Target, a DUF2283 domain-containing protein from Candidatus Roizmanbacteria (possibly one domain of it): MEKNIINTIQKSLPTLFTVIKKQKKNYFSVDYDNEADVMYIAFDENKKAGDTEVYSDDILVRRRDNDLVGLTVLHASSLLKHN

Starting nanobody (VHH): QVQLVESGGGLVQVGGSLRLSCVVSGSDFSKSFIGWYRQAPGKRREMVADITTKGDTGYAGSVKGRFTISRDNAKKTSYLQMNNVKPEDTGVYYCRLVRGRSYWGQGTQVTVSS

In silico complex, binder last:
């Protein structure tokens, strides 16, 4: 079970590292609210956002001084579906 | 069964203030993400403000500094305080509750007049 998770993460590491290297703060966190089914992604330890805009129906973009500081992903469990 | 009822809309003069309410019936309010959206005629629906289960808030750039979102979990109600309103704030305002799926209210009309 744990080996399967490690293999899955390993396949994603190059993409994740590319995203992290493009950020000013070299910070990446994910907080999943299971009750709401909402995933919070932060690119800065300071999570206080200045502006929020809709990227899609389920993705909100959080910015501070034009810098990307986070994403809020609504209905996050739907990412596991291809249907 | 979750239901959302917006109220508090109406006619307001430019520069005035208005407070919208979204009352949620059902058991899930305190564990839910809340958003306020608006739609003007001929335009796409846009997000105005959101508040997380932890009380963190987010605002569209067009309303930041003028609008304030809040929630009262005991009353199962979200508020949108609209200050210094502008003609471009005219539209139908909807609240959205997200808990696994989305629930939407019927909307309340806000009309800003000079």
């Amino acid at each position: 079970m744990e080996k399967n998770i490690i293999n899955t993460i390993q396949k994603s590491l190059p993409t994740l590292f590319t995203v992290i290297k493009k950020q000013k703060k070299n910070y990446f966190s994910v907080d999943y609210d299971n009750e709401a089914d909402v995933m919070y992604i932060a690119f800065d330890e300071n999570k206080k956002a200045g502006d929020t805009e809709v990227y899609s129906d389920d993705i909100l973009v959080r910015r501070r001084d034009n810098d990307l500081v986070g994403l809020t992903v609504l209905h996050a469990s739907s990412l596991l579906k291809h249907n | 069964q979750v239901q959302l009822v917006e109220s508090g809309g109406g006619l307001v003069q430019v520069g005035g203030s208005l407070r919208l309410s979204c009352v949620v019936s059902g058991s899930d309010f305190s564990k839910s993400f809340i958003g306020w959206y608006r739609q003007a005629p001929g335009k796409r629906r846009e997000m105005v403000a959101d508040i997380t289960t932890k009380g963190d808030t987010g605002y569209a750039g067009s309303v930041k500094g003028r609008f304030t979102i809040s929630r009262d979990n005991a009353k199962k109600t979200s508020y949108l305080q609209m200050n210094n309103v502008k003609p471009e704030d005219t539209g139908v305002y909807y609240c959205r509750l997200v808990r696994g799926r989305s629930y939407w209210g019927q909307g309340t009309q806000v009309t800003v007049s000079s």

The site is mostly β-strand. Target V38, Y40 and L74 offer a hydrophobic surface, accompanied by acidic residues (D31, D33, E35, D51, D57, D58) and by R62 and H75. The starting binder engages it through all three CDRs and part of the framework.

Numbering is sequential along each chain, and residues belong to the binder unless marked as the target's. All structures and outcomes here are computed, with no affinity measurements behind them. Each mutant is compared with its parent, the best design so far.

## Mutant 1: T52R

T52 in CDR2 rests against target Y40. With arginine there, the score is about level, and the parent stays. R52 keeps that contact but sits near target R62, so repulsion may cancel any benefit of the longer side chain.

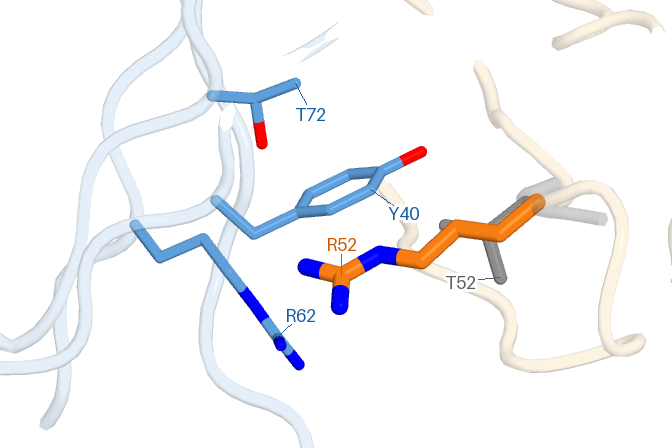
T52R, with the old side chain in gray, the new one in orange, and target Y40, R62 and T72 in blue. Only one of the repeated predictions is pictured each time, with dashes for its possible hydrogen bonds; a bond that most other predictions lack is treated as absent in the text.

## Mutant 2: F33Y+T53S+G58D+R101Y

F33 in CDR1 lies against target V38 and L74. In CDR2, T53 hydrogen-bonds to target D33 and G58 grazes target T52 and R62, while R101 in CDR3 brushes target H75. The combination is predicted to improve binding and becomes the parent.

Y33, S53 and Y101 keep much the same contacts, but D58 now packs and forms a salt bridge with target R62, which loses its bridge to D50. Among other shifts, the G61 backbone gains a hydrogen bond to target D51. The new charge pair may contribute, but no single change can be credited.

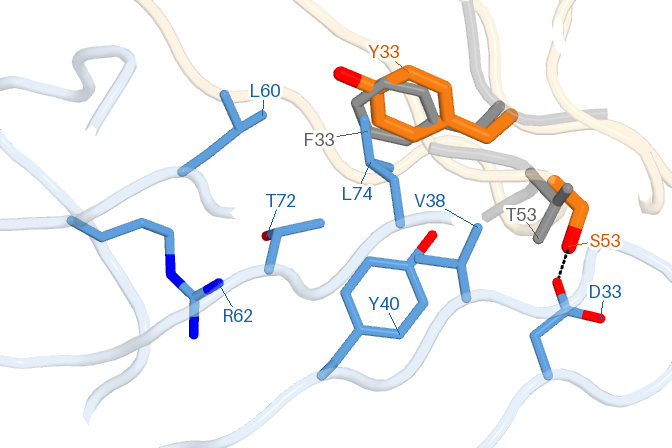
F33Y+T53S, with target residues including D33, V38, Y40 and L74.

## Mutant 3: K54R

In this parent, K54 in CDR2 only just reaches target D31. The mutant is superior by the score and is carried forward. R54 forms a salt bridge with that aspartate, probably because its longer reach and broad guanidinium group meet the carboxylate more easily.

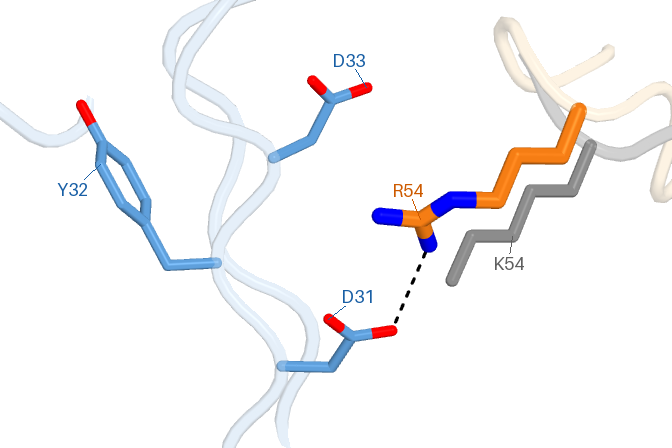
K54R beside target D31, Y32 and D33.

## Mutant 4: D50E+S53T+R54K+G100R

D50 in CDR2 grazes target L60, S53 and R54 engage target D33 and D31, and G100 in CDR3 shares a backbone hydrogen bond with target A36. This set is far inferior by the score, and no reliable pose emerges. It undoes the favorable K54R, and arginine may crowd the close backbone approach at 100, but the effects cannot be separated.

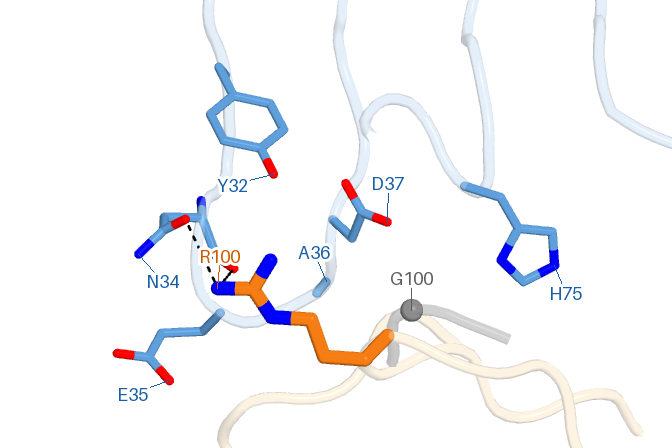
G100R, with target residues including E35, A36, D37 and H75.

## Mutant 5: Y59F

Y59 in CDR2 pairs backbone to backbone with target T52. Removing its hydroxyl leaves predicted binding essentially unchanged, so tyrosine stays. F59 makes the same bond, which suggests the hydroxyl is dispensable.

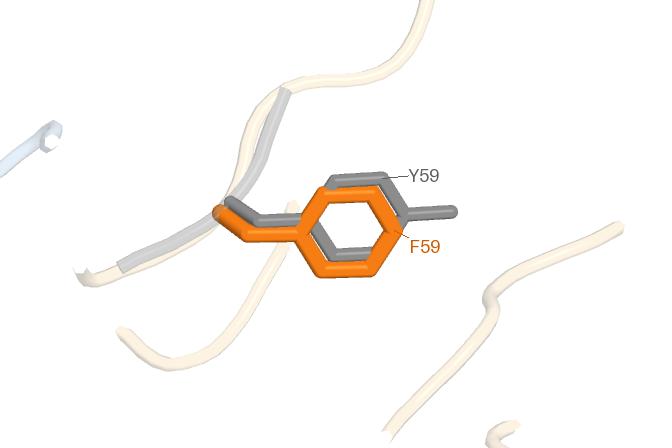
Y59F, with no target residue near enough to draw.

## Mutant 6: Y33F

Y33 sits on target V38 and L74. The reversion scores about the same as the parent and is not kept. F33 touches both residues plus target Y40 and T72, so either aromatic ring seems adequate, and a longer contact list need not mean a better design.

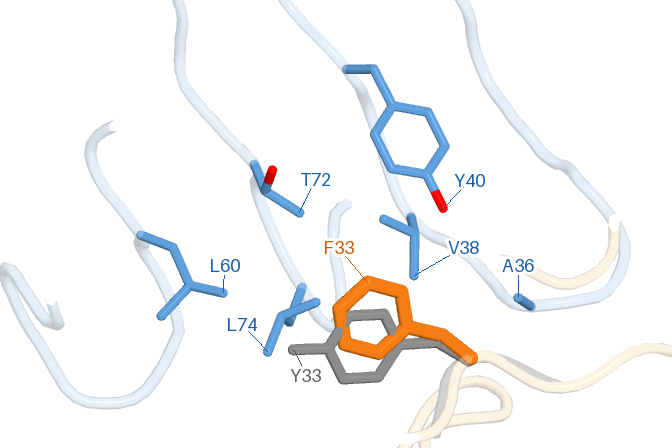
Y33F, with target residues including V38, Y40, T72 and L74.

## Mutant 7: S102A

S102 in CDR3 makes only glancing contact with target D58. Alanine is predicted to impair binding severely. A102 has no persistent target contact, but so small a loss does not explain the result. The hydroxyl might help shape the loop.

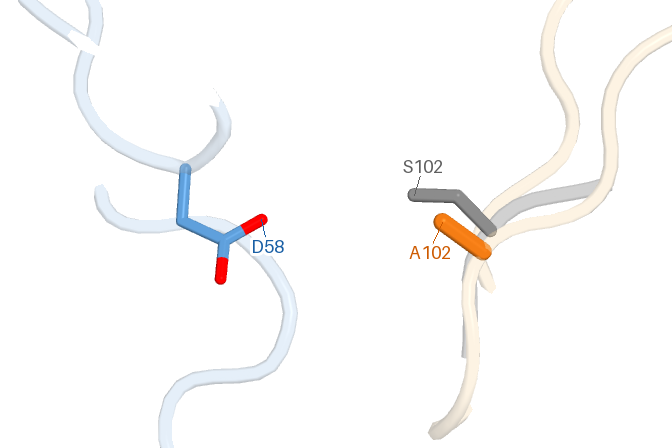
S102A near target D58.

## Mutant 8: T52S

T52 still leans on target Y40. Serine is superior by the score, and this mutant becomes the parent. S52 hardly meets the ring, so added contact is not the explanation. Dropping the methyl group may let neighboring residues settle more comfortably.

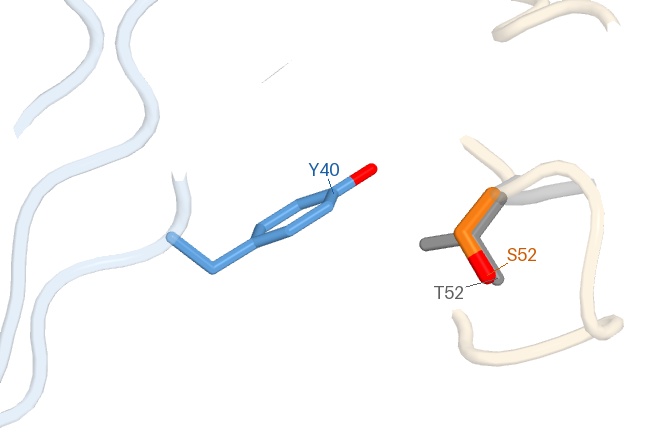
T52S beside target Y40.

## Mutant 9: Y59Q

Y59 holds target T52 through its backbone. Replacing the ring with an amide is predicted to impair binding. The backbone bond survives and G100 and S102 gain bonds to target H75, but K31 loses its backbone bond to target A36, and framework Y37 and K64 lose contacts with target V54 and A49. The ring may help position the binder as a whole.

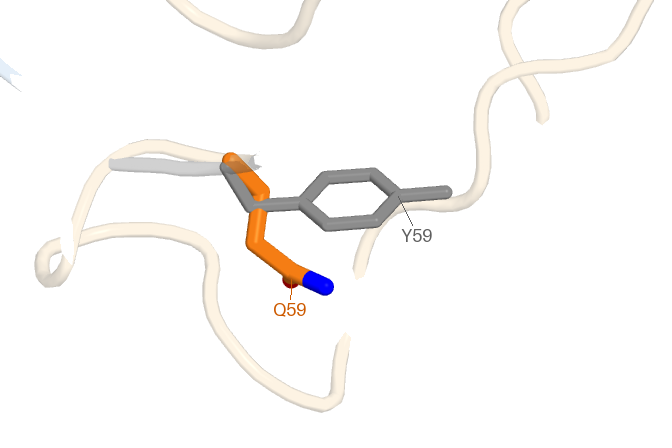
Y59Q, with no target residue within drawing range.

## Mutant 10: Y59F

Y59, backbone-bonded to target T52, changes to phenylalanine again, now alongside S52. The score hardly moves, and the parent is retained. The bond persists, consistent with the ring mattering more than its hydroxyl.

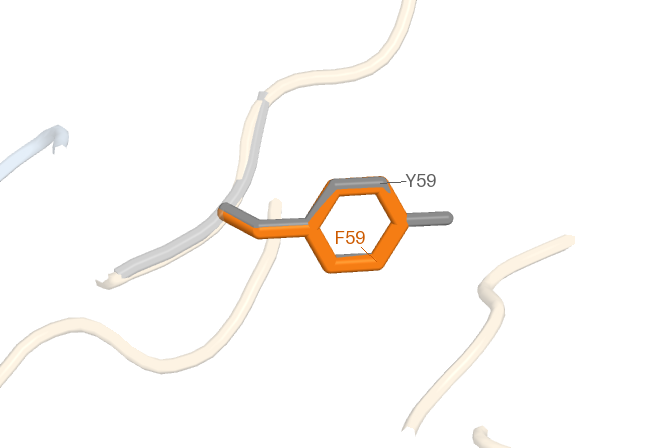
Y59F, with no target residue close enough to appear.

## Mutant 11: D50E

D50 lightly touches target L60. By the score, glutamate is inferior. E50 skims target T52, L60, R62 and T72 without forming a salt bridge, so it may push a charge into the interface without adequate compensation.

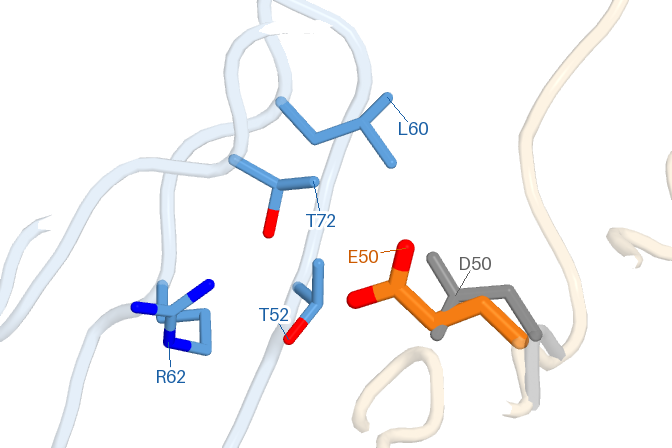
D50E among target T52, L60, R62 and T72.

## Mutant 12: Y59T

Y59, the backbone partner of target T52, becomes a small branched residue. The change is predicted to impair binding. T59 keeps the pairing, but the bonds from K31, G61 and K64 to target A36, D51 and A49 disappear, despite new contacts elsewhere. As with glutamine, losing the ring seems to shift the wider interface.

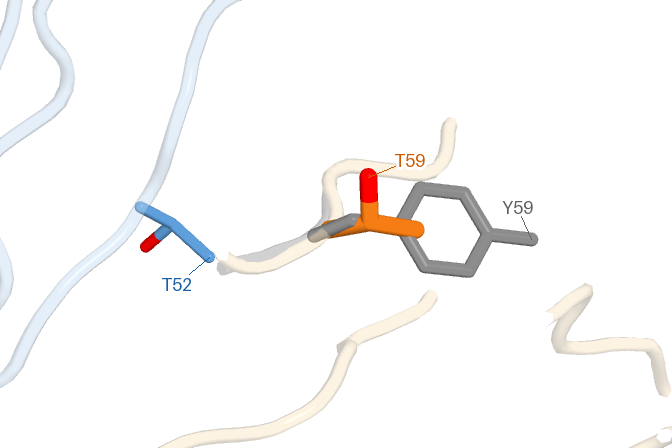
Y59T next to target T52.

## Mutant 13: D58Q

D58 lies against target R62 and forms a salt bridge with it. The neutral amide scores on a par with the parent, which keeps aspartate. Q58 instead hydrogen-bonds to target T72, and K64 gains a salt bridge to target D51. These may offset the lost pair, which appears replaceable.

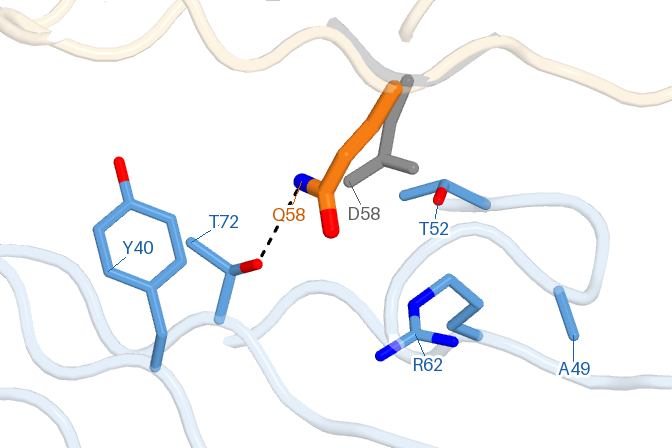
D58Q, with target residues including T52, R62 and T72.

## Mutant 14: S53V+Y59W+R96G+S102N

S53 bonds to target D33, Y59 pairs with target T52, and S102 grazes target D58. R96 in CDR3 holds both the backbone of target D57 and the carboxylate of target D58. The mutant is greatly inferior by the score and cannot be placed with confidence. Stripping away the R96 side chain and the S53 hydroxyl is plausibly costly, though any of the four changes could contribute.

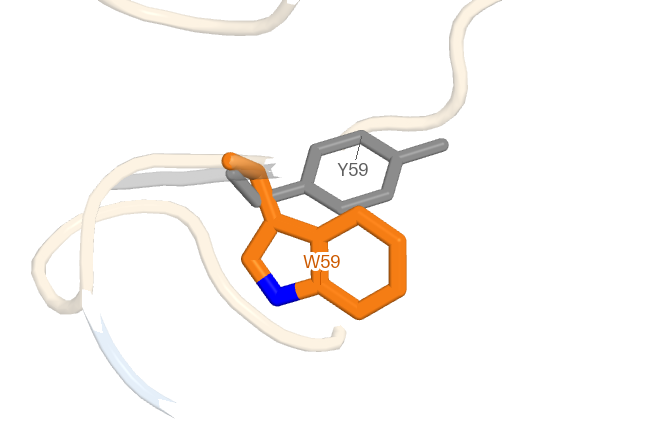
Y59W laid onto the earlier design's pose, with no target residue near enough to draw.

## Mutant 15: Y33S+R54K+G100A+Y101P

Y33 covers target V38 and L74, R54 pairs with target D31, G100 bonds to target A36, and Y101 now rests on target H75. Together, the changes are predicted to impair binding heavily. There is no dependable pose to inspect. Losing two rings and restricting the CDR3 backbone are possible causes, alongside the return to K54.

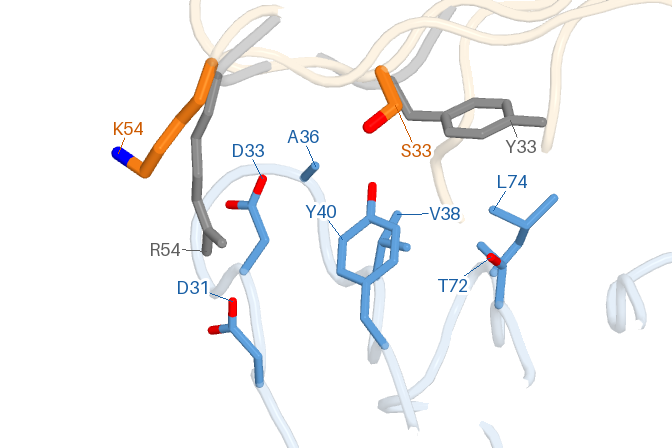
Y33S+R54K laid onto the earlier design's pose, with target residues including D31, V38 and L74.

## Mutant 16: V98L

V98 in CDR3 nestles against target L74. Leucine is far inferior by the score. L98 reaches target V38, L74 and H75, but K31, Y37 and G61 lose contacts with target A36, V54 and D51. The larger side chain may act as a wedge, gaining local contact at the expense of overall fit.

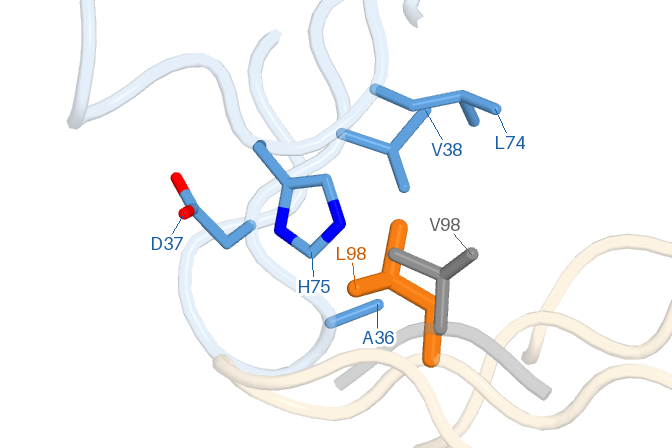
V98L, with target residues including V38, L74 and H75.

## Mutant 17: R96K

R96 hydrogen-bonds to the target D57 backbone and forms a salt bridge with target D58. Lysine is predicted to impair binding. K96 makes neither interaction and only brushes target D57 and L74, while V98 and Y101 lose their packing. Charge alone seems insufficient, probably because arginine can donate hydrogen bonds across a wider span.

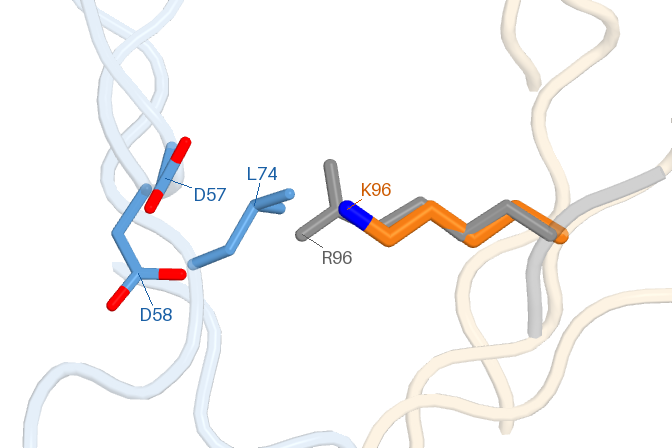
R96K near target D57, D58 and L74.

## What this target wants

The best design is mutant 8, carrying F33Y+T52S+T53S+K54R+G58D+R101Y. It is far superior to the start by the score, and its interface is confidently predicted.

Final sequence: QVQLVESGGGLVQVGGSLRLSCVVSGSDFSKSYIGWYRQAPGKRREMVADISSRGDTDYAGSVKGRFTISRDNAKKTSYLQMNNVKPEDTGVYYCRLVRGYSYWGQGTQVTVSS

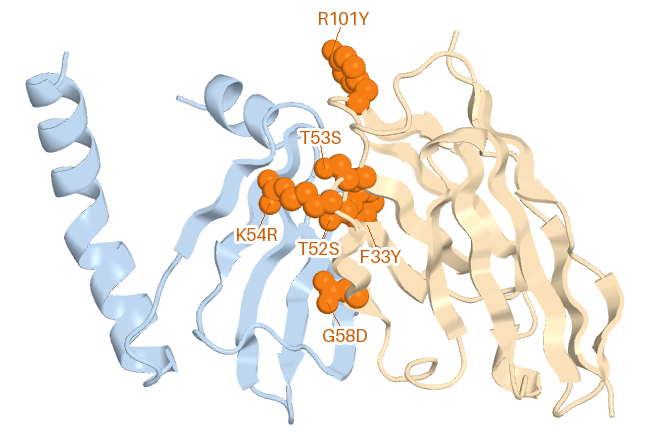
The final complex, with the target in pale blue, the binder in pale orange, and side chains that differ from the start as orange spheres.

The predictions favor arginine at 54 and 96, facing target D31 and D58, with lysine inferior at both. Over target V38 and L74, they favor tyrosine or phenylalanine at 33 and a compact valine at 98. They prefer serine to threonine at 52 and, strongly, to alanine at 102. Position 58 accepts aspartate or glutamine.

The modelled interface also relies on backbone bonds from 59 to target T52 and from K31 and G100 to target A36. Position 59 does best with tyrosine or phenylalanine, even though its bond uses the main chain. Keeping G100 and a hydroxyl at 53 looks prudent, although neither is tested alone.

The predictions argue against extra length at 50, extra bulk at 98 and loss of the ring at 59. On this surface, even conservative changes can cost more in overall fit than they gain locally.